# Mutating a nanobody against a bacterial oxidase-domain protein

The target, a bacterial pyridoxamine 5'-phosphate oxidase putative domain-containing protein: MSINLTSRMSNWISELGLHIATATKNGFPTVIVANSSKVEGDLIIVSLKPNQIKQIENNILENSYVAAAPGQLGAVRAPYQFKGFAKLKDSNLEIKVEEIYCTRPGAEARMRLDTLGYEGMKEYDEIRWNDNPPSNT

The starting nanobody: EVQLVESGGGLVQPGGSLRLSCAASGRTISELSFGWFRQAPGQEREFVALIFQTNNYRDYSDSAKGRFTISRDNAKNTVYLQMNSLKPEDTGVYFCAAWRKGRPGDLYWGQGTQVTVSS

Predicted starting complex, target first:
């Protein structure tokens, strides 16, 4: 099933860049920070510098499942974490999104946003326009 | 090197309107994204509105949505915050911030302009 990202997710990914966690087969992690990203449907396309490719290429070959989260703007953050299968293509890392988590603190922490479906995620984005935590009741 | 100067603050009655300006120098605003933040005494600085460099995408805090509008005028190298239906809770110092796309950790801040909403 395709997990198309919402317009809000696309704009925040493009603007804030991405922190991308990769790991060896045995789980030894590497994190890179990518400043140039865009979204096409369920695909996050990340432009990498040669140094960044060298840092992660062996990890991607051993274990293509990665996690990515947008950057933070002061106290403002995009409340998302994306996970999916990545592959290197020329100077790009292409992440096919499989899971989307909420990263707001409180009751919604770690909620699987992708299980809402595309229309459900659009509705969620409309209700949660800012970085404020959801109301805990 | 970017310098930001806010203006347009003042004293206004509840229900009134103000337009804040953020004049930028050192770089054309077409190369930057902008945000407005506010801080009341004894409170943390909170997000109000933003406008991205690419496509002029806008986003607002829950308290601002429907009442405030962020905009930019490239010819004047200035970003605006139009504030309508002001409430006492909107009282605070309003700061303009700017950043380069993909580099949100490198914020440039203005000095702030005071907004006071009281009857």
């Amino acid at each position: 099933m395709s997990i198309n990202l919402t317009s809000r997710m696309s704009n925040w990914i493009s603007e804030l860049g991405l922190h991308i966690a990769t790991a060896t087969k045995n789980g030894f992690p590497t994190v890179i920070v990518a400043n140039s990203s865009k979204v096409e449907g369920d695909l996050i396309i990340v432009s990498l510098k040669p140094n960044q490719i060298k840092q992660i290429e062996n990890n991607i070959l051993e274990n293509s499942y990665v996690a990515a989260a947008p950057g933070q703007l002061g106290a403002v953050r995009a409340p998302y974490q994306f996970k999916g299968f990545a592959k290197l293509k020329d100077s790009n890392l292409e992440i096919k999104v499989e899971e989307i988590y909420c990263t707001r603190p409180g009751a919604e922490a770690r909620m699987r946003l992708d299980t809402l479906g595309y229309e459900g995620m659009k509705e969620y984005d409309e209700i949660r326009w800012n970085d404020n935590p959801p109301s805990n009741t | 090197e970017v310098q930001l100067v806010e203006s347009g603050g003042g004293l206004v009655q509840p229900g009134g309107s103000l337009r804040l300006s953020c004049a930028a120098s050192g770089r054309t605003i077409s190369e930057l994204s902008f945000g407005w933040f506010r801080q009341a005494p004894g409170q943390e600085r909170e997000f109000v509105a933003l406008i991205f460099q690419t496509n002029n995408y806008r986003d607002y805090s829950d308290s601002a949505k429907g009442r405030f509008t962020i905009s930019r005028d490239n010819a004047k190298n200035t970003v605006y915050l139009q504030m309508n239906s002001l409430k006492p809770e909107d009282t605070g110092v309003y700061f303009c911030a700017a950043w380069r796309k993909g580099r949100p950790g490198d914020l440039y801040w203005g000095q702030g302009t005071q907004v006071t909403v009281s009857s």

The site combines a target helix carrying Arg8, Asn11, Trp12, Ser14 and Glu15, a loop presenting hydrophobic Leu73 and Val76, and a stretch around Trp129. The nanobody's CDR2 lies along the helix, CDR3 spans Glu15 and Leu73, and framework phenylalanines cover Val76.

Structures and outcomes alike are computed, not measured: each effect comes from comparing predicted interfaces. Every mutation is made in the nanobody, on the best design so far (the baseline), and numbering is sequential along each chain.

## Glutamine 53 to tyrosine, tryptophan 99 to lysine

Changing glutamine 53 to tyrosine and tryptophan 99 to lysine gives a mutant that greatly underperforms in silico. Trp99 hydrogen-bonds to target Glu15 and rests against Leu73, while Gln53 only grazes Glu15. The mutant cannot be placed reliably. Losing the indole is a plausible cause, but the two mutations are not separated.

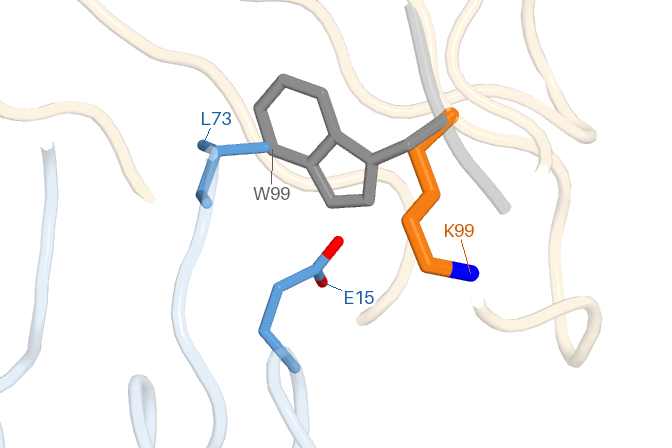
Tryptophan 99 to lysine, overlaid on the earlier pose, with the old side chain gray, the new orange, and target Glu15 and Leu73 blue. In every panel, a dashed line is a polar contact in that particular model; the text counts only contacts that most of the models share.

## Arginine 103 to tyrosine

Arginine 103 to tyrosine outperforms the start in silico and becomes the baseline. This CDR3 arginine hardly reaches target Glu15, whereas tyrosine lies against target Asn35. Hydrogen bonds appear from binder Gly102 to Asn35 and binder Thr54 to Glu15, plus a salt bridge from binder Lys65 to target Glu126. The ring may help seat the loop.

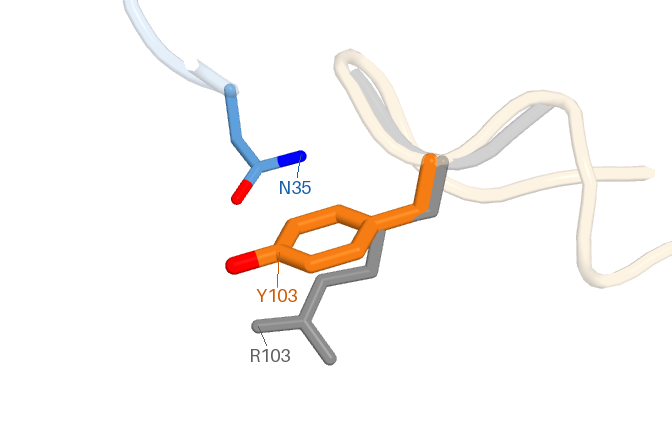
Arginine 103 to tyrosine, beside target Asn35.

## Threonine 54 to lysine, tryptophan 99 to valine

Together, threonine 54 to lysine and tryptophan 99 to valine underperform in silico by a wide margin. Both original residues hydrogen-bond to target Glu15, and Trp99 also covers target Leu73. No dependable pose emerges. Both mutants lacking Trp99 behave this way, suggesting that it matters, although each carries a second mutation.

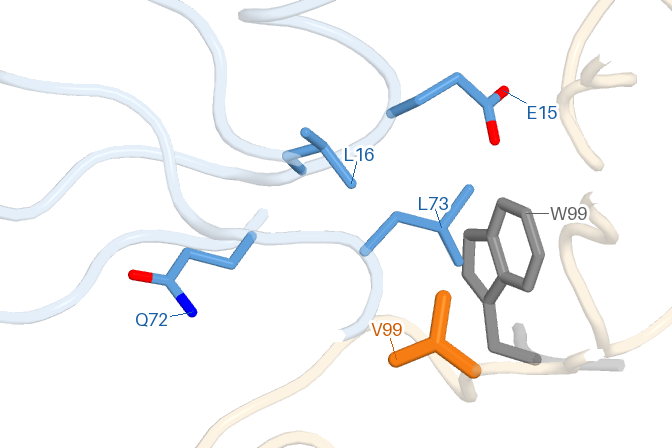
Tryptophan 99 to valine, with target Glu15, Leu16, Gln72 and Leu73.

## Proline 104 to threonine

With proline 104 changed to threonine, the design underperforms in silico. The CDR3 proline nestles among target Leu16, Gly71, Gln72 and Leu73; threonine gives these up and merely brushes target Val33. The compact, rigid ring probably both fills this patch and shapes the loop.

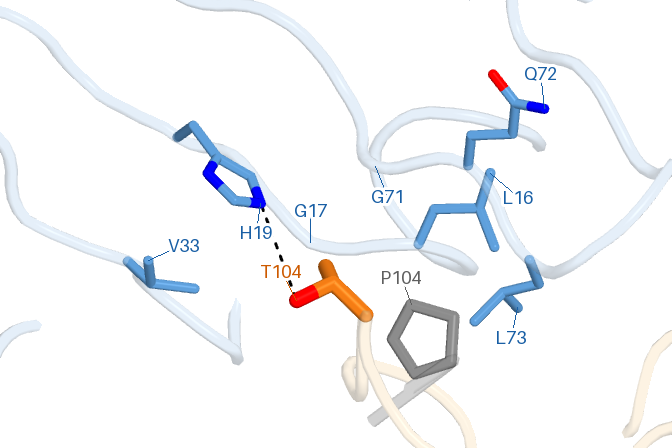
Proline 104 to threonine, among target Leu16, Val33, Gly71, Gln72 and Leu73.

## Lysine 101 to methionine

Lysine 101 to methionine, in CDR3, underperforms the baseline in silico. Lysine hydrogen-bonds to target Ser14 and lies along Ser14 and Glu15; methionine keeps only the Glu15 contact. An amine likely suits this polar, acidic end of the helix better than a thioether.

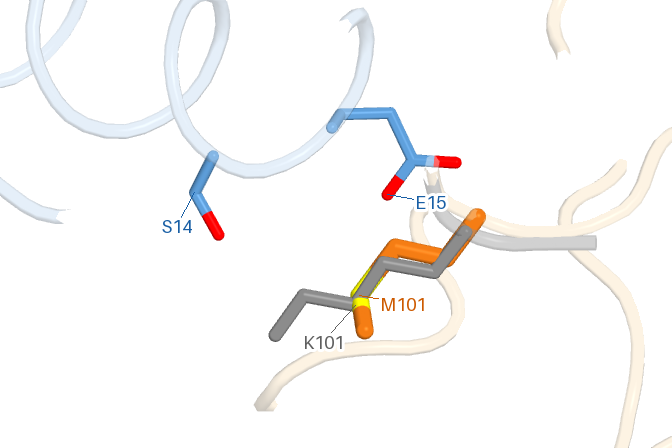
Lysine 101 to methionine, beside target Ser14 and Glu15.

## Asparagine 55 to aspartate

In silico, asparagine 55 to aspartate underperforms. This CDR2 residue's hydrogen bond to target Asn11 dwindles to a marginal contact. The side chains are nearly the same size, so the likely cost is exchanging a hydrogen-bond donor for a negative charge.

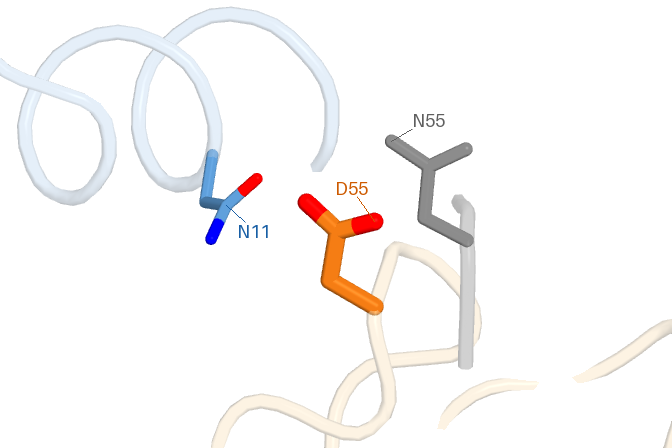
Asparagine 55 to aspartate, next to target Asn11.

## Aspartate 59 to glutamate

Lengthening aspartate 59 to glutamate yields a mutant that outperforms in silico and is carried forward. This CDR2 position keeps its salt bridge to target Arg8 and hydrogen bond to Trp12, and now also touches Trp129, although the Lys65 salt bridge to target Glu126 goes. The extra methylene may let the carboxylate reach its partners more comfortably.

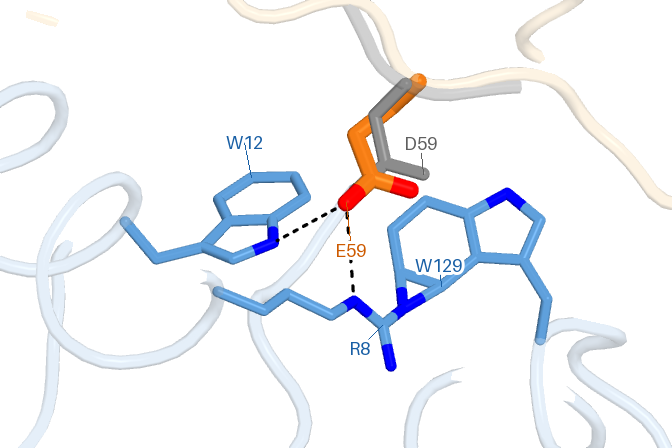
Aspartate 59 to glutamate, with target Arg8, Trp12 and Trp129.

## Serine 33 to glycine, glycine 105 to asparagine

Serine 33 to glycine paired with glycine 105 to asparagine outperforms in silico, and both join the baseline. Position 33, in CDR1, loses its hydrogen bond to target Glu15, while position 105 only skims target Gln72 before and after. The contacts do not explain the gain, and neither mutation can be credited alone.

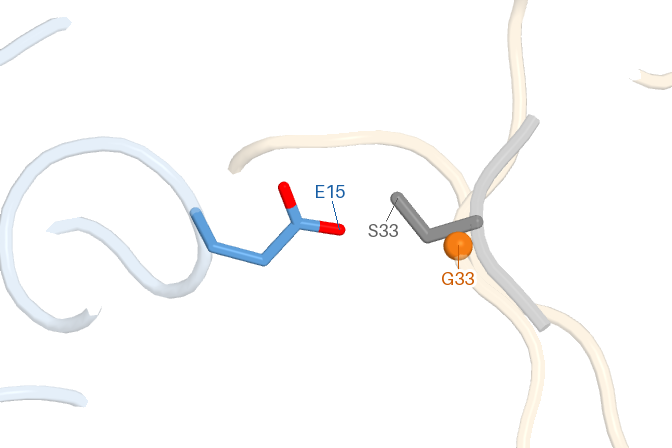
Serine 33 to glycine, near target Glu15.

## Phenylalanine 52 to methionine, leucine 107 to phenylalanine

The mutant combining phenylalanine 52 to methionine and leucine 107 to phenylalanine underperforms in silico. Each position keeps its target partners: Asn11, Trp12 and Glu15 for 52, and Leu73 for 107. However, binder Leu50, Trp99 and Pro104 lose packing against target Leu73, Glu15 and Gln72, respectively, hinting that the new shapes disturb the surrounding fit.

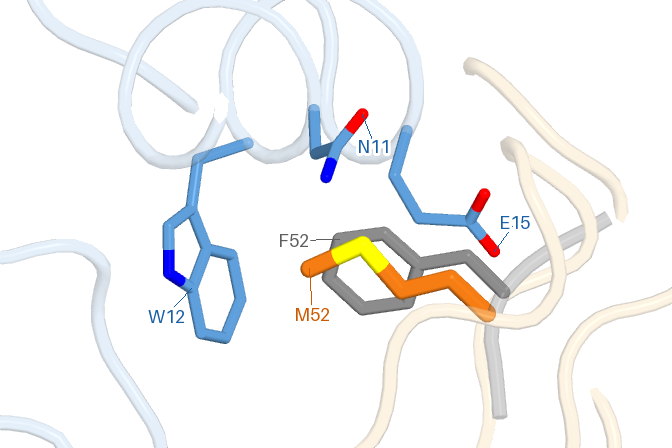
Phenylalanine 52 to methionine, against target Asn11, Trp12 and Glu15.

## Glutamate 59 to aspartate, tyrosine 103 to asparagine

When glutamate 59 goes to aspartate and tyrosine 103 to asparagine, the design underperforms in silico. Asp59 retains the salt bridge to target Arg8 but leans on Trp129 instead of Trp12. Asn103 replaces ring packing with a hydrogen bond to target Asn35. The result agrees with the earlier preference for glutamate, so asparagine's own effect remains unknown.

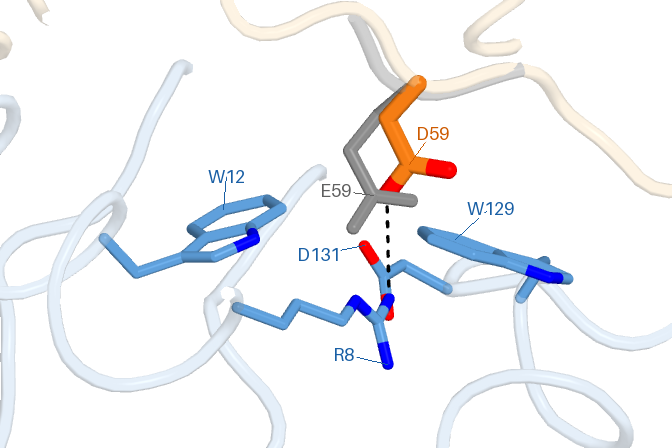
Glutamate 59 to aspartate, with target Arg8, Trp12, Trp129 and Asp131.

## Leucine 50 to phenylalanine

Leucine 50 to phenylalanine underperforms severely in silico. Leucine contacts target Leu73, whereas phenylalanine meets Trp12 and Val76, and the nanobody shifts. Binder Phe47 leaves Val76 and binder Trp99 leaves Leu73. New salt bridges from binder Asp62 to target Arg104 and Arg128 do not compensate. The ring seems too bulky for the original seating.

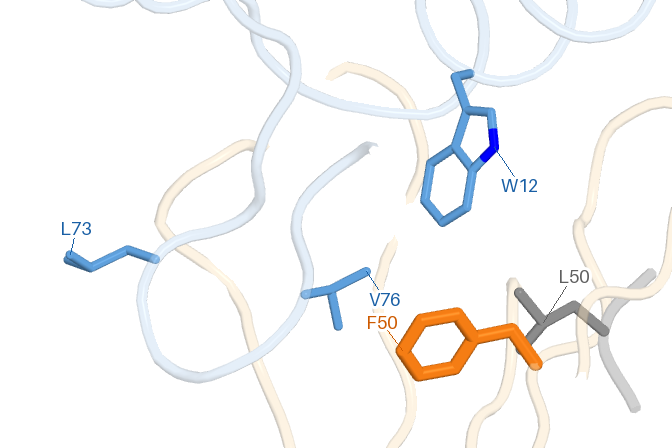
Leucine 50 to phenylalanine, with target Trp12, Leu73 and Val76.

## Phenylalanine 52 to leucine, tyrosine 103 to leucine

In silico, phenylalanine 52 to leucine plus tyrosine 103 to leucine underperforms. Leu52 keeps the same helix partners, but Leu103 scarcely reaches target Asn35, and binder Gly102 loses its hydrogen bond there. That fits a role for tyrosine in seating CDR3, though either mutation could contribute.

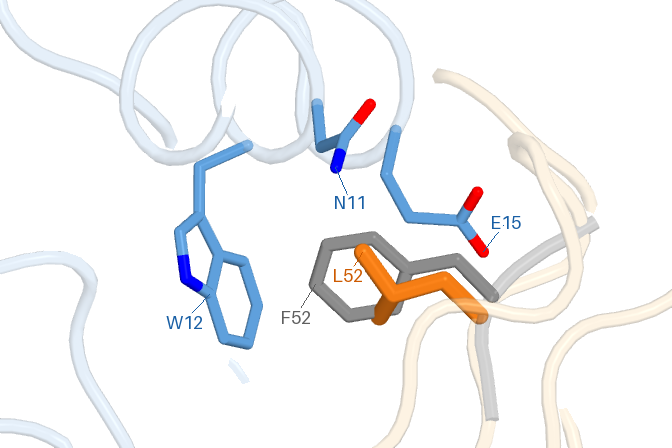
Phenylalanine 52 to leucine, beside target Asn11, Trp12 and Glu15.

## Proline 104 to phenylalanine

Changing proline 104 to phenylalanine makes the design underperform in silico. The larger ring keeps target Leu16, Gly71 and Gln72 and adds His19 and Val33, but loses Leu73. Taken with threonine, this suggests that proline's backbone constraint or its fit against Leu73 matters more than reach.

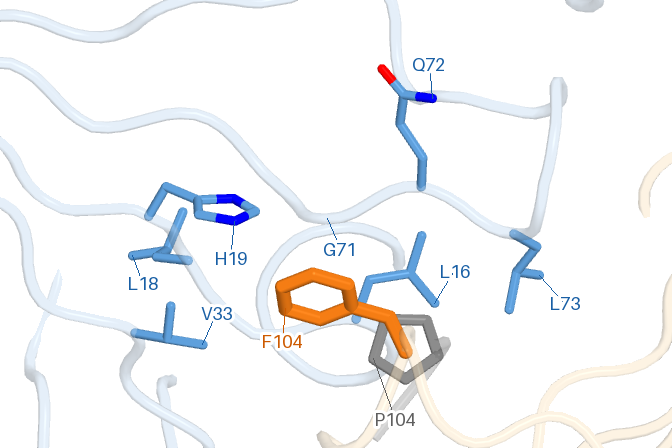
Proline 104 to phenylalanine, among target Leu16, His19, Val33, Gly71, Gln72 and Leu73.

## Tyrosine 57 to alanine

Tyrosine 57 to alanine underperforms the baseline heavily in silico. The tyrosine lies against target Asn11; alanine hardly touches it, and the nanobody moves. The ring probably braces CDR2 on the helix.

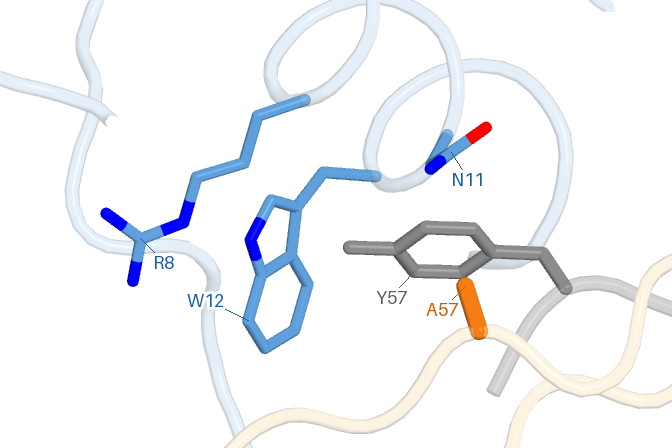
Tyrosine 57 to alanine, with target Arg8, Asn11 and Trp12.

## Threonine 54 to proline

The threonine 54 to proline mutant greatly underperforms in silico. Threonine touches target Asn11 and Ser14 and hydrogen-bonds to Glu15 through both backbone and side chain. Proline makes no lasting contact, and binder Gln53 also loses its backbone bond to Glu15. Having neither a hydroxyl nor a backbone NH, proline presumably dismantles this cradle for the carboxylate.

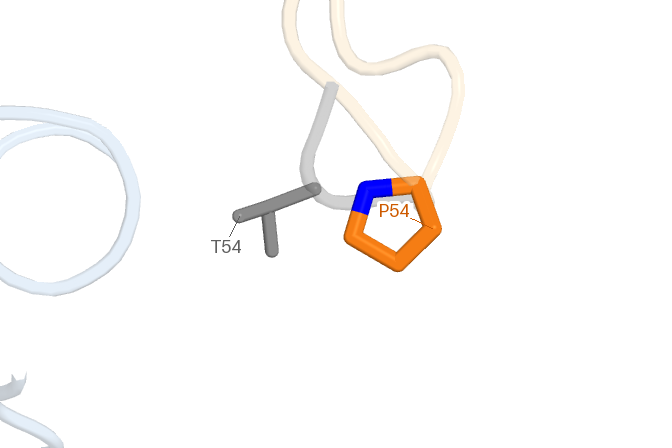
Threonine 54 to proline, with the old binder overlaid on the new pose.

## The final design

The best design carries serine 33 to glycine, aspartate 59 to glutamate, arginine 103 to tyrosine and glycine 105 to asparagine. It far outperforms the start in silico, with a confidently predicted interface.

Its sequence: EVQLVESGGGLVQPGGSLRLSCAASGRTISELGFGWFRQAPGQEREFVALIFQTNNYREYSDSAKGRFTISRDNAKNTVYLQMNSLKPEDTGVYFCAAWRKGYPNDLYWGQGTQVTVSS

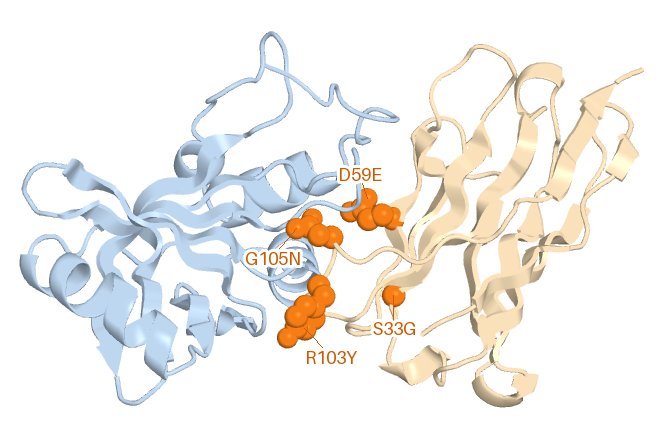
The final complex, with the target pale blue, the binder pale orange, and side chains that differ from the start as orange spheres.

## What this target wants

The predictions favor hydrogen-bond donors around target Glu15, supplied by binder Thr54, Trp99 and the Gln53 backbone, though the Ser33 bond appears dispensable. Along the helix, they favor binder Tyr57 and a neutral amide at 55 against target Asn11, lysine at 101 by target Ser14, and glutamate at 59 facing target Arg8. Phe52 stays, though its replacements appear only in double mutants.

At the loops, they favor tyrosine at 103 against target Asn35, with leucine at 50 and proline at 104 against target Leu73. They disfavor aromatic bulk at 50 or 104, threonine at 104, an acid at 55, truncation at 57, proline at 54 and, less certainly, replacing Trp99. Added contacts do not pay in these models when they come at the expense of the fit around target Glu15 and Leu73.